# Fitting an antibody to a charged site with exposed leucines

A surface that mixes exposed leucines with charged and polar side chains poses a chemical problem: a binder must cover the hydrocarbon without leaving nearby polar groups cut off from both water and bonding partners. The putative 2'-deoxynucleoside 5'-phosphate N-hydrolase 1 of Methanococcoides burtonii presents such a site, and the binder here is an antibody Fv. All structures and changes in binding described here are computed predictions, not experimental observations.

Target: MKVFLSGSIRGGRQMLPTYQFICRFLRNKGHEVLSWHVADSEVEGKESLLTETQIYERDMSFLQDSECMIAEVSMPSIGVGYEVCSAIKKGIPVMCVHMPDSNVSAMLLGNTYADISVRLWG

Starting Fv: VH: QVQLVQSGAEVKKPGASVKVSCKASGYTFTKYAMHWVRQAPGQGLEWVGWILPEKGDTFYAQKFRGRVTMTRDTSISTAYMELSRLRSDDTAVYYCARILKTTEAIPADYWGRGTLVTVSS VL: QAVLTQPPSVSGAPGQRVTISCTGSSSYFGPGSPVHWYQQLPGTAPKLLIYGNNKRPSGVPDRFSGSKSGTSASLAITGLQAEDEADYYCQSTSWRTYVNVFGGGTQLTVL

Binder residues carry H: for the heavy chain or L: for the light chain, and target residues have no prefix. Numbering is sequential along each chain. Each step makes one substitution in the incumbent, the best design so far.

In the starting model, H:A33, H:W50, H:L52, H:I99 and H:I106 surround the target's L49. The light chain meets the loop residues L50 and T51 and the helical stretch bearing Q54, E57, R58 and F62.

## The light-chain loops and the target helix

Step 1, L:Y98W, ranks far worse than the starting design. The tyrosine, in CDR-L3, lies against K46 and L50 and hydrogen-bonds to R58. Tryptophan is larger and lacks the hydroxyl, so it may both crowd the site and forfeit that bond. The variant cannot be placed reliably, however, and its contacts are unknown.

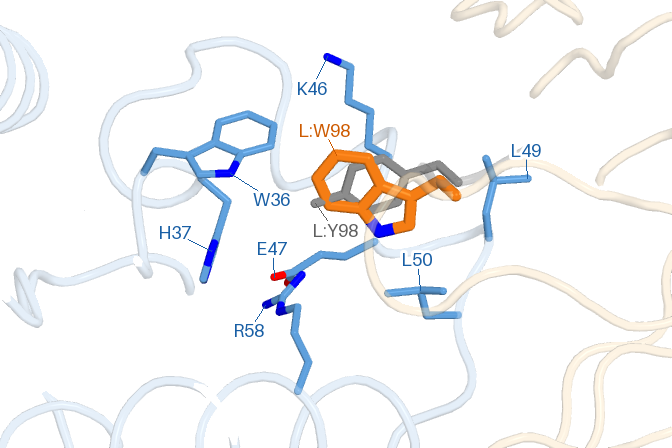
L:Y98W near K46, L50 and R58, with the old side chain in gray, the new one in orange and target residues in blue. Throughout, dashed lines are the polar contacts of just the one model drawn; a bond that most other predictions lack is treated as absent in the text.

In step 2, L:P31S leaves the ranking essentially unchanged and is not kept. This CDR-L1 proline touches E57, whereas serine hydrogen-bonds to it. Elsewhere, H:K101 loses its salt bridge to E52 and its bonds to the backbone of E47 and L50, so gains and losses may cancel.

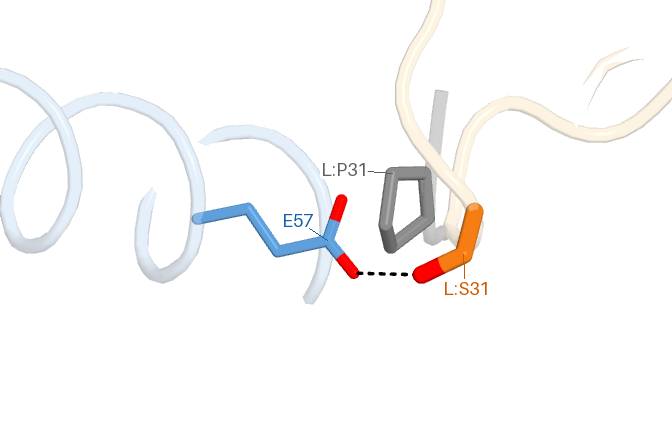
L:P31S beside the target's E57.

With L:G32L, step 3 underperforms in silico. The glycine bonds to T51 through its backbone, while the leucine variant yields no dependable binding geometry. A large side chain may be hard to accommodate at this point in CDR-L1.

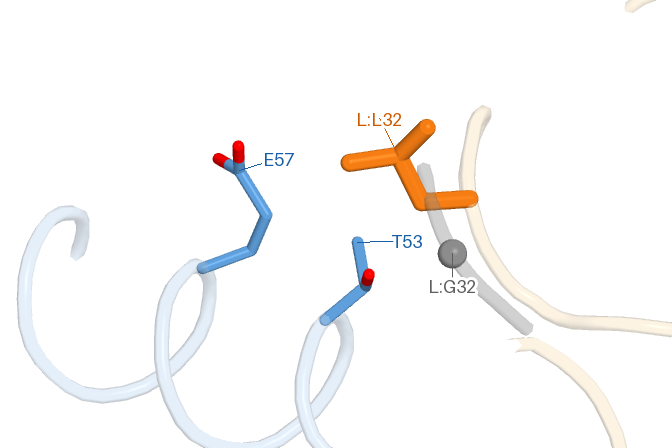
L:G32L with the target's T53 and E57.

Step 4 makes L:W95A, and the modelled interface improves greatly, giving a new incumbent. Tryptophan rests against R58 and F62. Alanine instead fits against L50, Q54 and R58, and its backbone hydrogen-bonds to R58, while neighbouring L:R96 takes up the contact with F62. Removing the bulky ring probably lets CDR-L3 settle closer to the helix. The gain comes even though H:K101 loses the same bonds as in step 2.

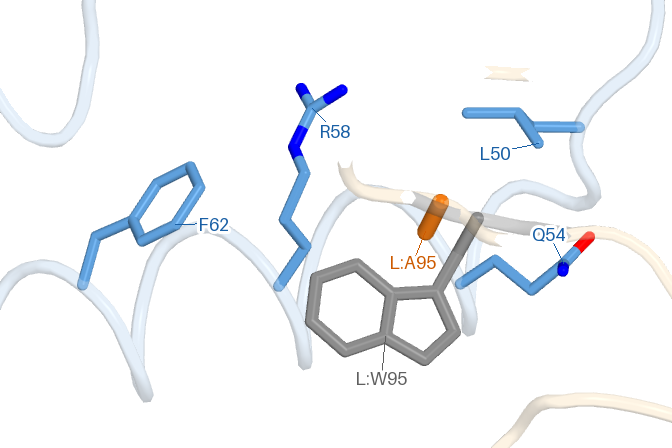
L:W95A among the target's L50, Q54, R58 and F62.

L:G32T, in step 5, ranks about level with the incumbent and is set aside. The glycine now only skims T51, T53, Q54 and E57, and threonine makes fuller contact with T53 and E57 to no evident benefit. The position seems to tolerate a modest side chain, although the earlier leucine was tried in a different background.

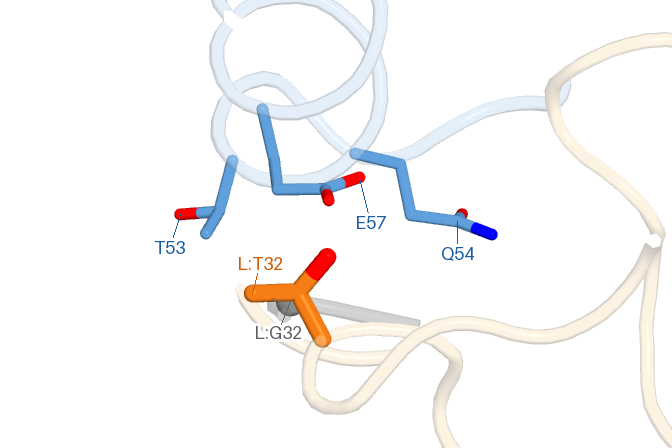
L:G32T near the target's T53, Q54 and E57.

## The edge of CDR-H3 and the tip of CDR-L3

By the model, H:E104Q in step 6 makes the Fv slightly less likely to bind. Both glutamate and glutamine merely graze T51, and new CDR-L1 contacts with T51 and Q54 do not compensate. The lost negative charge may matter, but the direct contacts do not show why.

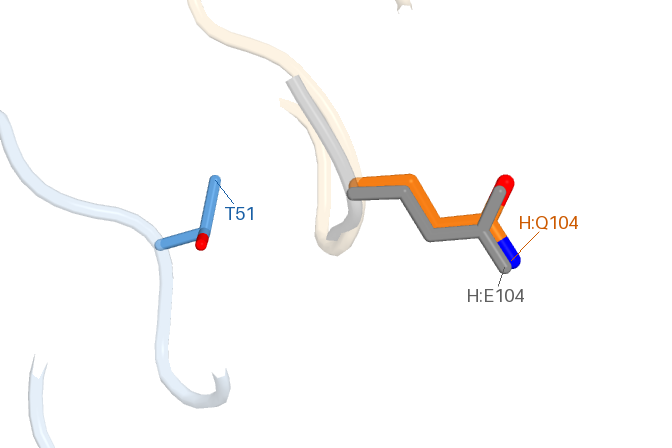
H:E104Q beside the target's T51.

Step 7, L:A95Y, is predicted to destabilize the complex severely. Tyrosine touches R58 and F62, as tryptophan does, and gives up alanine's contacts with L50 and Q54 and the backbone bond to R58. H:A33 and H:L52 also lose touch with L49. Both aromatic residues fare far worse than alanine, which suggests that bulk here prevents a close fit.

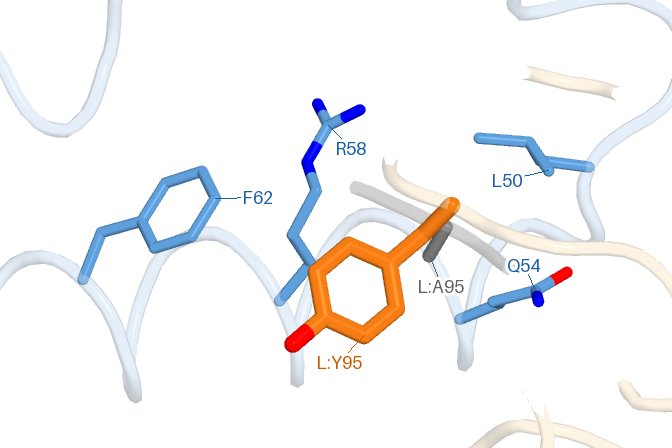
L:A95Y among the target's L50, Q54, R58 and F62.

The modelled interface deteriorates with L:R96Q in step 8. Arginine hydrogen-bonds to S61 and lies against F62, whereas glutamine keeps only the F62 contact. L:A95 also loses L50, and L:P34 loses Q54, although some hydrogen bonds form elsewhere. Arginine's reach and positive charge plausibly suit this stretch of helix, which also carries the acidic D65.

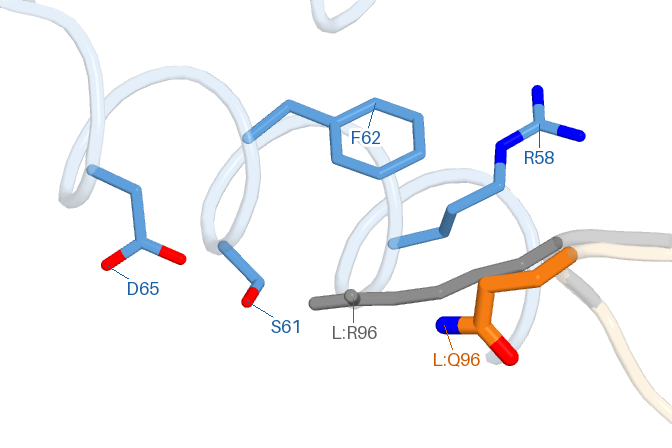
L:R96Q with the target's R58, S61, F62 and D65.

In step 9, H:E104L ranks worse, so the incumbent still carries only L:W95A. Leucine, like glutamate, makes only marginal contact with T51. The order of glutamate, then glutamine, then leucine would fit a water-exposed position that prefers charge or at least polarity.

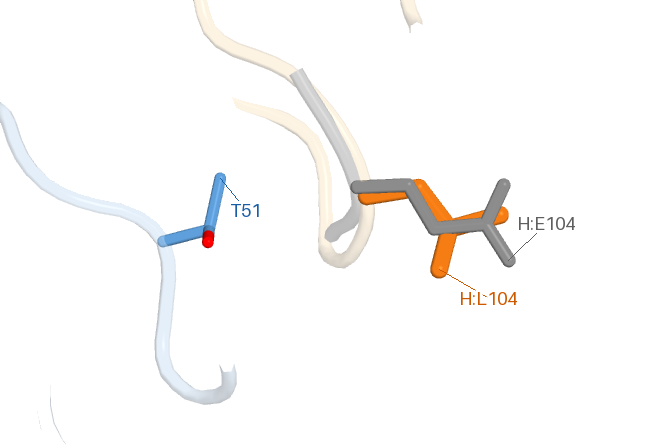
H:E104L beside the target's T51.

## Around the target's loop and its flanks

Step 10, L:S33D, slightly outperforms the incumbent in silico and replaces it. Serine at this CDR-L1 position scarcely reaches Q54 in the current model, while aspartate forms a hydrogen bond with it. A carboxylate is a good acceptor for a glutamine amide, which may account for the small gain.

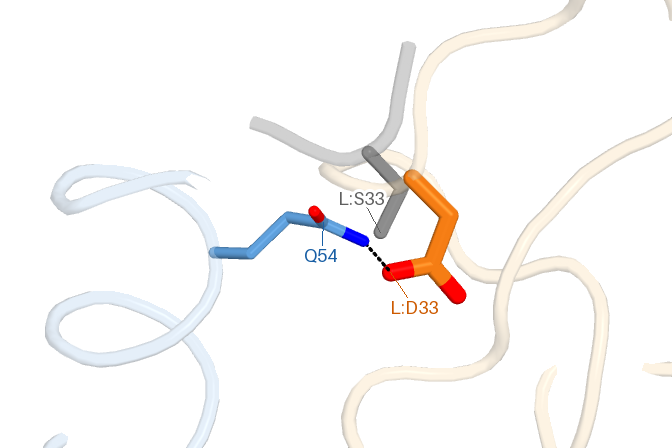
L:S33D beside the target's Q54.

H:T102S makes no appreciable difference to the ranking in step 11 and is not retained. Either residue at this CDR-H3 position only brushes T51, so threonine's methyl group appears to contribute little. A new contact between L:Y98 and H37 brings no clear advantage.

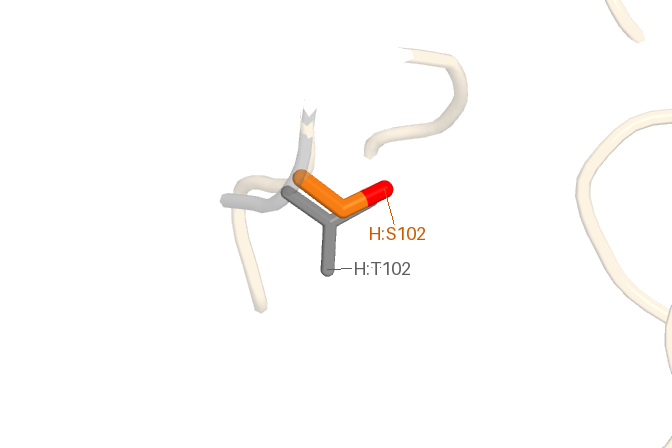
H:T102S, with no target residue close enough to be drawn.

In step 12, H:I106V is predicted to stabilize the complex slightly, and it joins the incumbent. Valine, one carbon smaller, keeps isoleucine's contacts with L49 and L50 but releases T51. Meanwhile H:K101 bonds to the backbone of L50, L:R96 forms a salt bridge with D65, and L:Y98 meets H37. The trimmed side chain may let the Fv seat a little better while still covering the leucines.

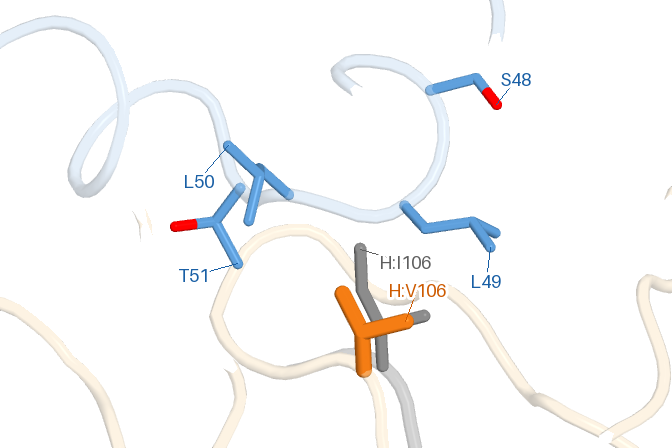
H:I106V among the target's S48, L49, L50 and T51.

Step 13 restores serine with L:D33S and ranks slightly worse, so aspartate stays. The hydrogen bond to Q54 fades to a glancing contact, and the salt bridge from L:R96 to D65 disappears, although H:K101 regains its own with E52. The result agrees with step 10, now in the presence of H:V106.

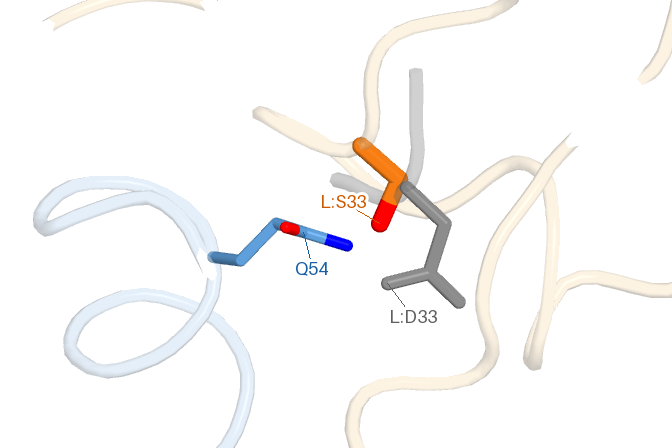
L:D33S beside the target's Q54.

With H:D57N in step 14, the Fv is about as likely to bind by the model, and the incumbent stands. The CDR-H2 aspartate lies at the fringe of the site near G45, and asparagine only skirts E42 and G45. Charge here seems unimportant. The L:R96 salt bridge to D65 is lost without a clear penalty, which cautions against crediting too much to that bond.

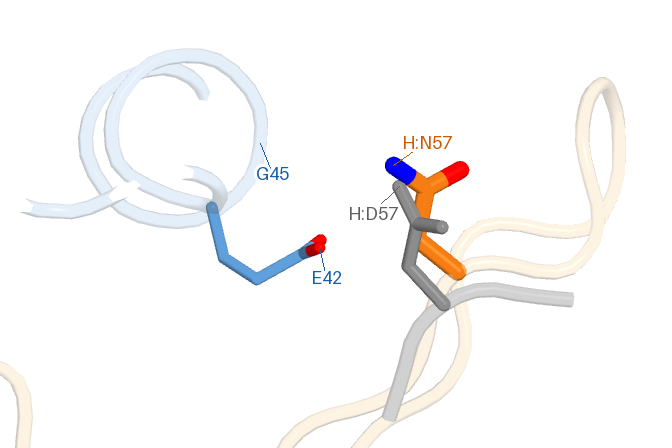
H:D57N near the target's E42 and G45.

L:T93I, in step 15, underperforms in silico and is not kept. Isoleucine preserves the CDR-L3 threonine's contact with L50 and its backbone bond to Q54, and also reaches L49. However, L:Y98 parts from W36 and H37, and L:R96 from D65, while new bonds form to E52 and E57. The larger, nonpolar side chain may gain local contact by displacing the rest of its loop.

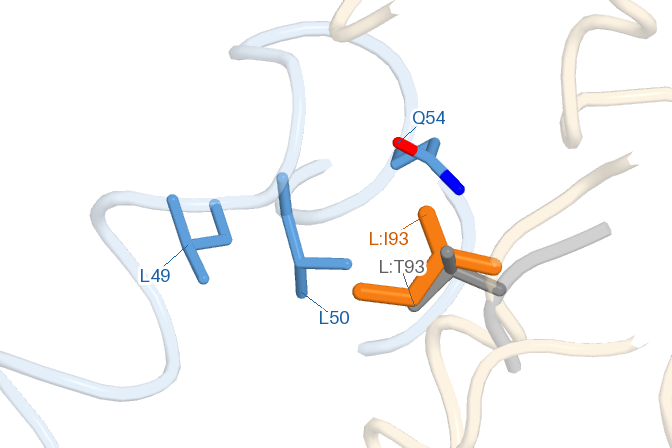
L:T93I with the target's L49, L50 and Q54.

## The interface as a whole

The best design is L:W95A + L:S33D + H:I106V. It ranks far better than the start, and its interface is predicted with confidence. L:W95A supplies the large gain, and the other substitutions each add a little.

Final Fv: VH: QVQLVQSGAEVKKPGASVKVSCKASGYTFTKYAMHWVRQAPGQGLEWVGWILPEKGDTFYAQKFRGRVTMTRDTSISTAYMELSRLRSDDTAVYYCARILKTTEAVPADYWGRGTLVTVSS VL: QAVLTQPPSVSGAPGQRVTISCTGSSSYFGPGDPVHWYQQLPGTAPKLLIYGNNKRPSGVPDRFSGSKSGTSASLAITGLQAEDEADYYCQSTSARTYVNVFGGGTQLTVL

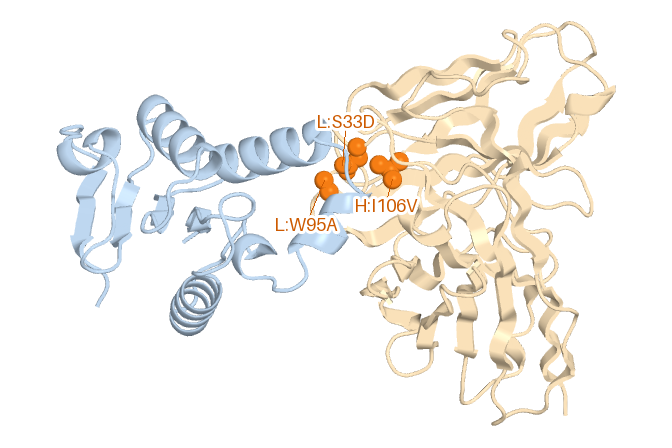
The final complex, with the target in pale blue, the binder in pale orange and side chains that differ from the start as orange spheres.

The predictions favor a nonpolar cradle for the target's L49, built from H:A33, H:W50, H:L52, H:I99 and H:V106, with valine slightly preferred to isoleucine at that last position. Beside it, H:F59 covers K46 and H:K101 bonds to the target backbone. Of these positions only H:106 is varied, so the roles of the others rest on modelled contacts alone.

Along the helix, the predictions chiefly favor a small residue at L:95, whose backbone can then meet R58. They also favor arginine at L:96 toward S61, F62 and D65, tyrosine at L:98 bonding to E47 and R58, and compact threonine at L:93. Aspartate is mildly preferred at L:33, facing Q54, and glutamate is the best residue tried at H:104. The choices to avoid are aromatic bulk at L:95, tryptophan at L:98, glutamine at L:96, and large aliphatic side chains at L:32, L:93 or H:104. On this surface, a closely seated loop appears to count for more than a larger side chain.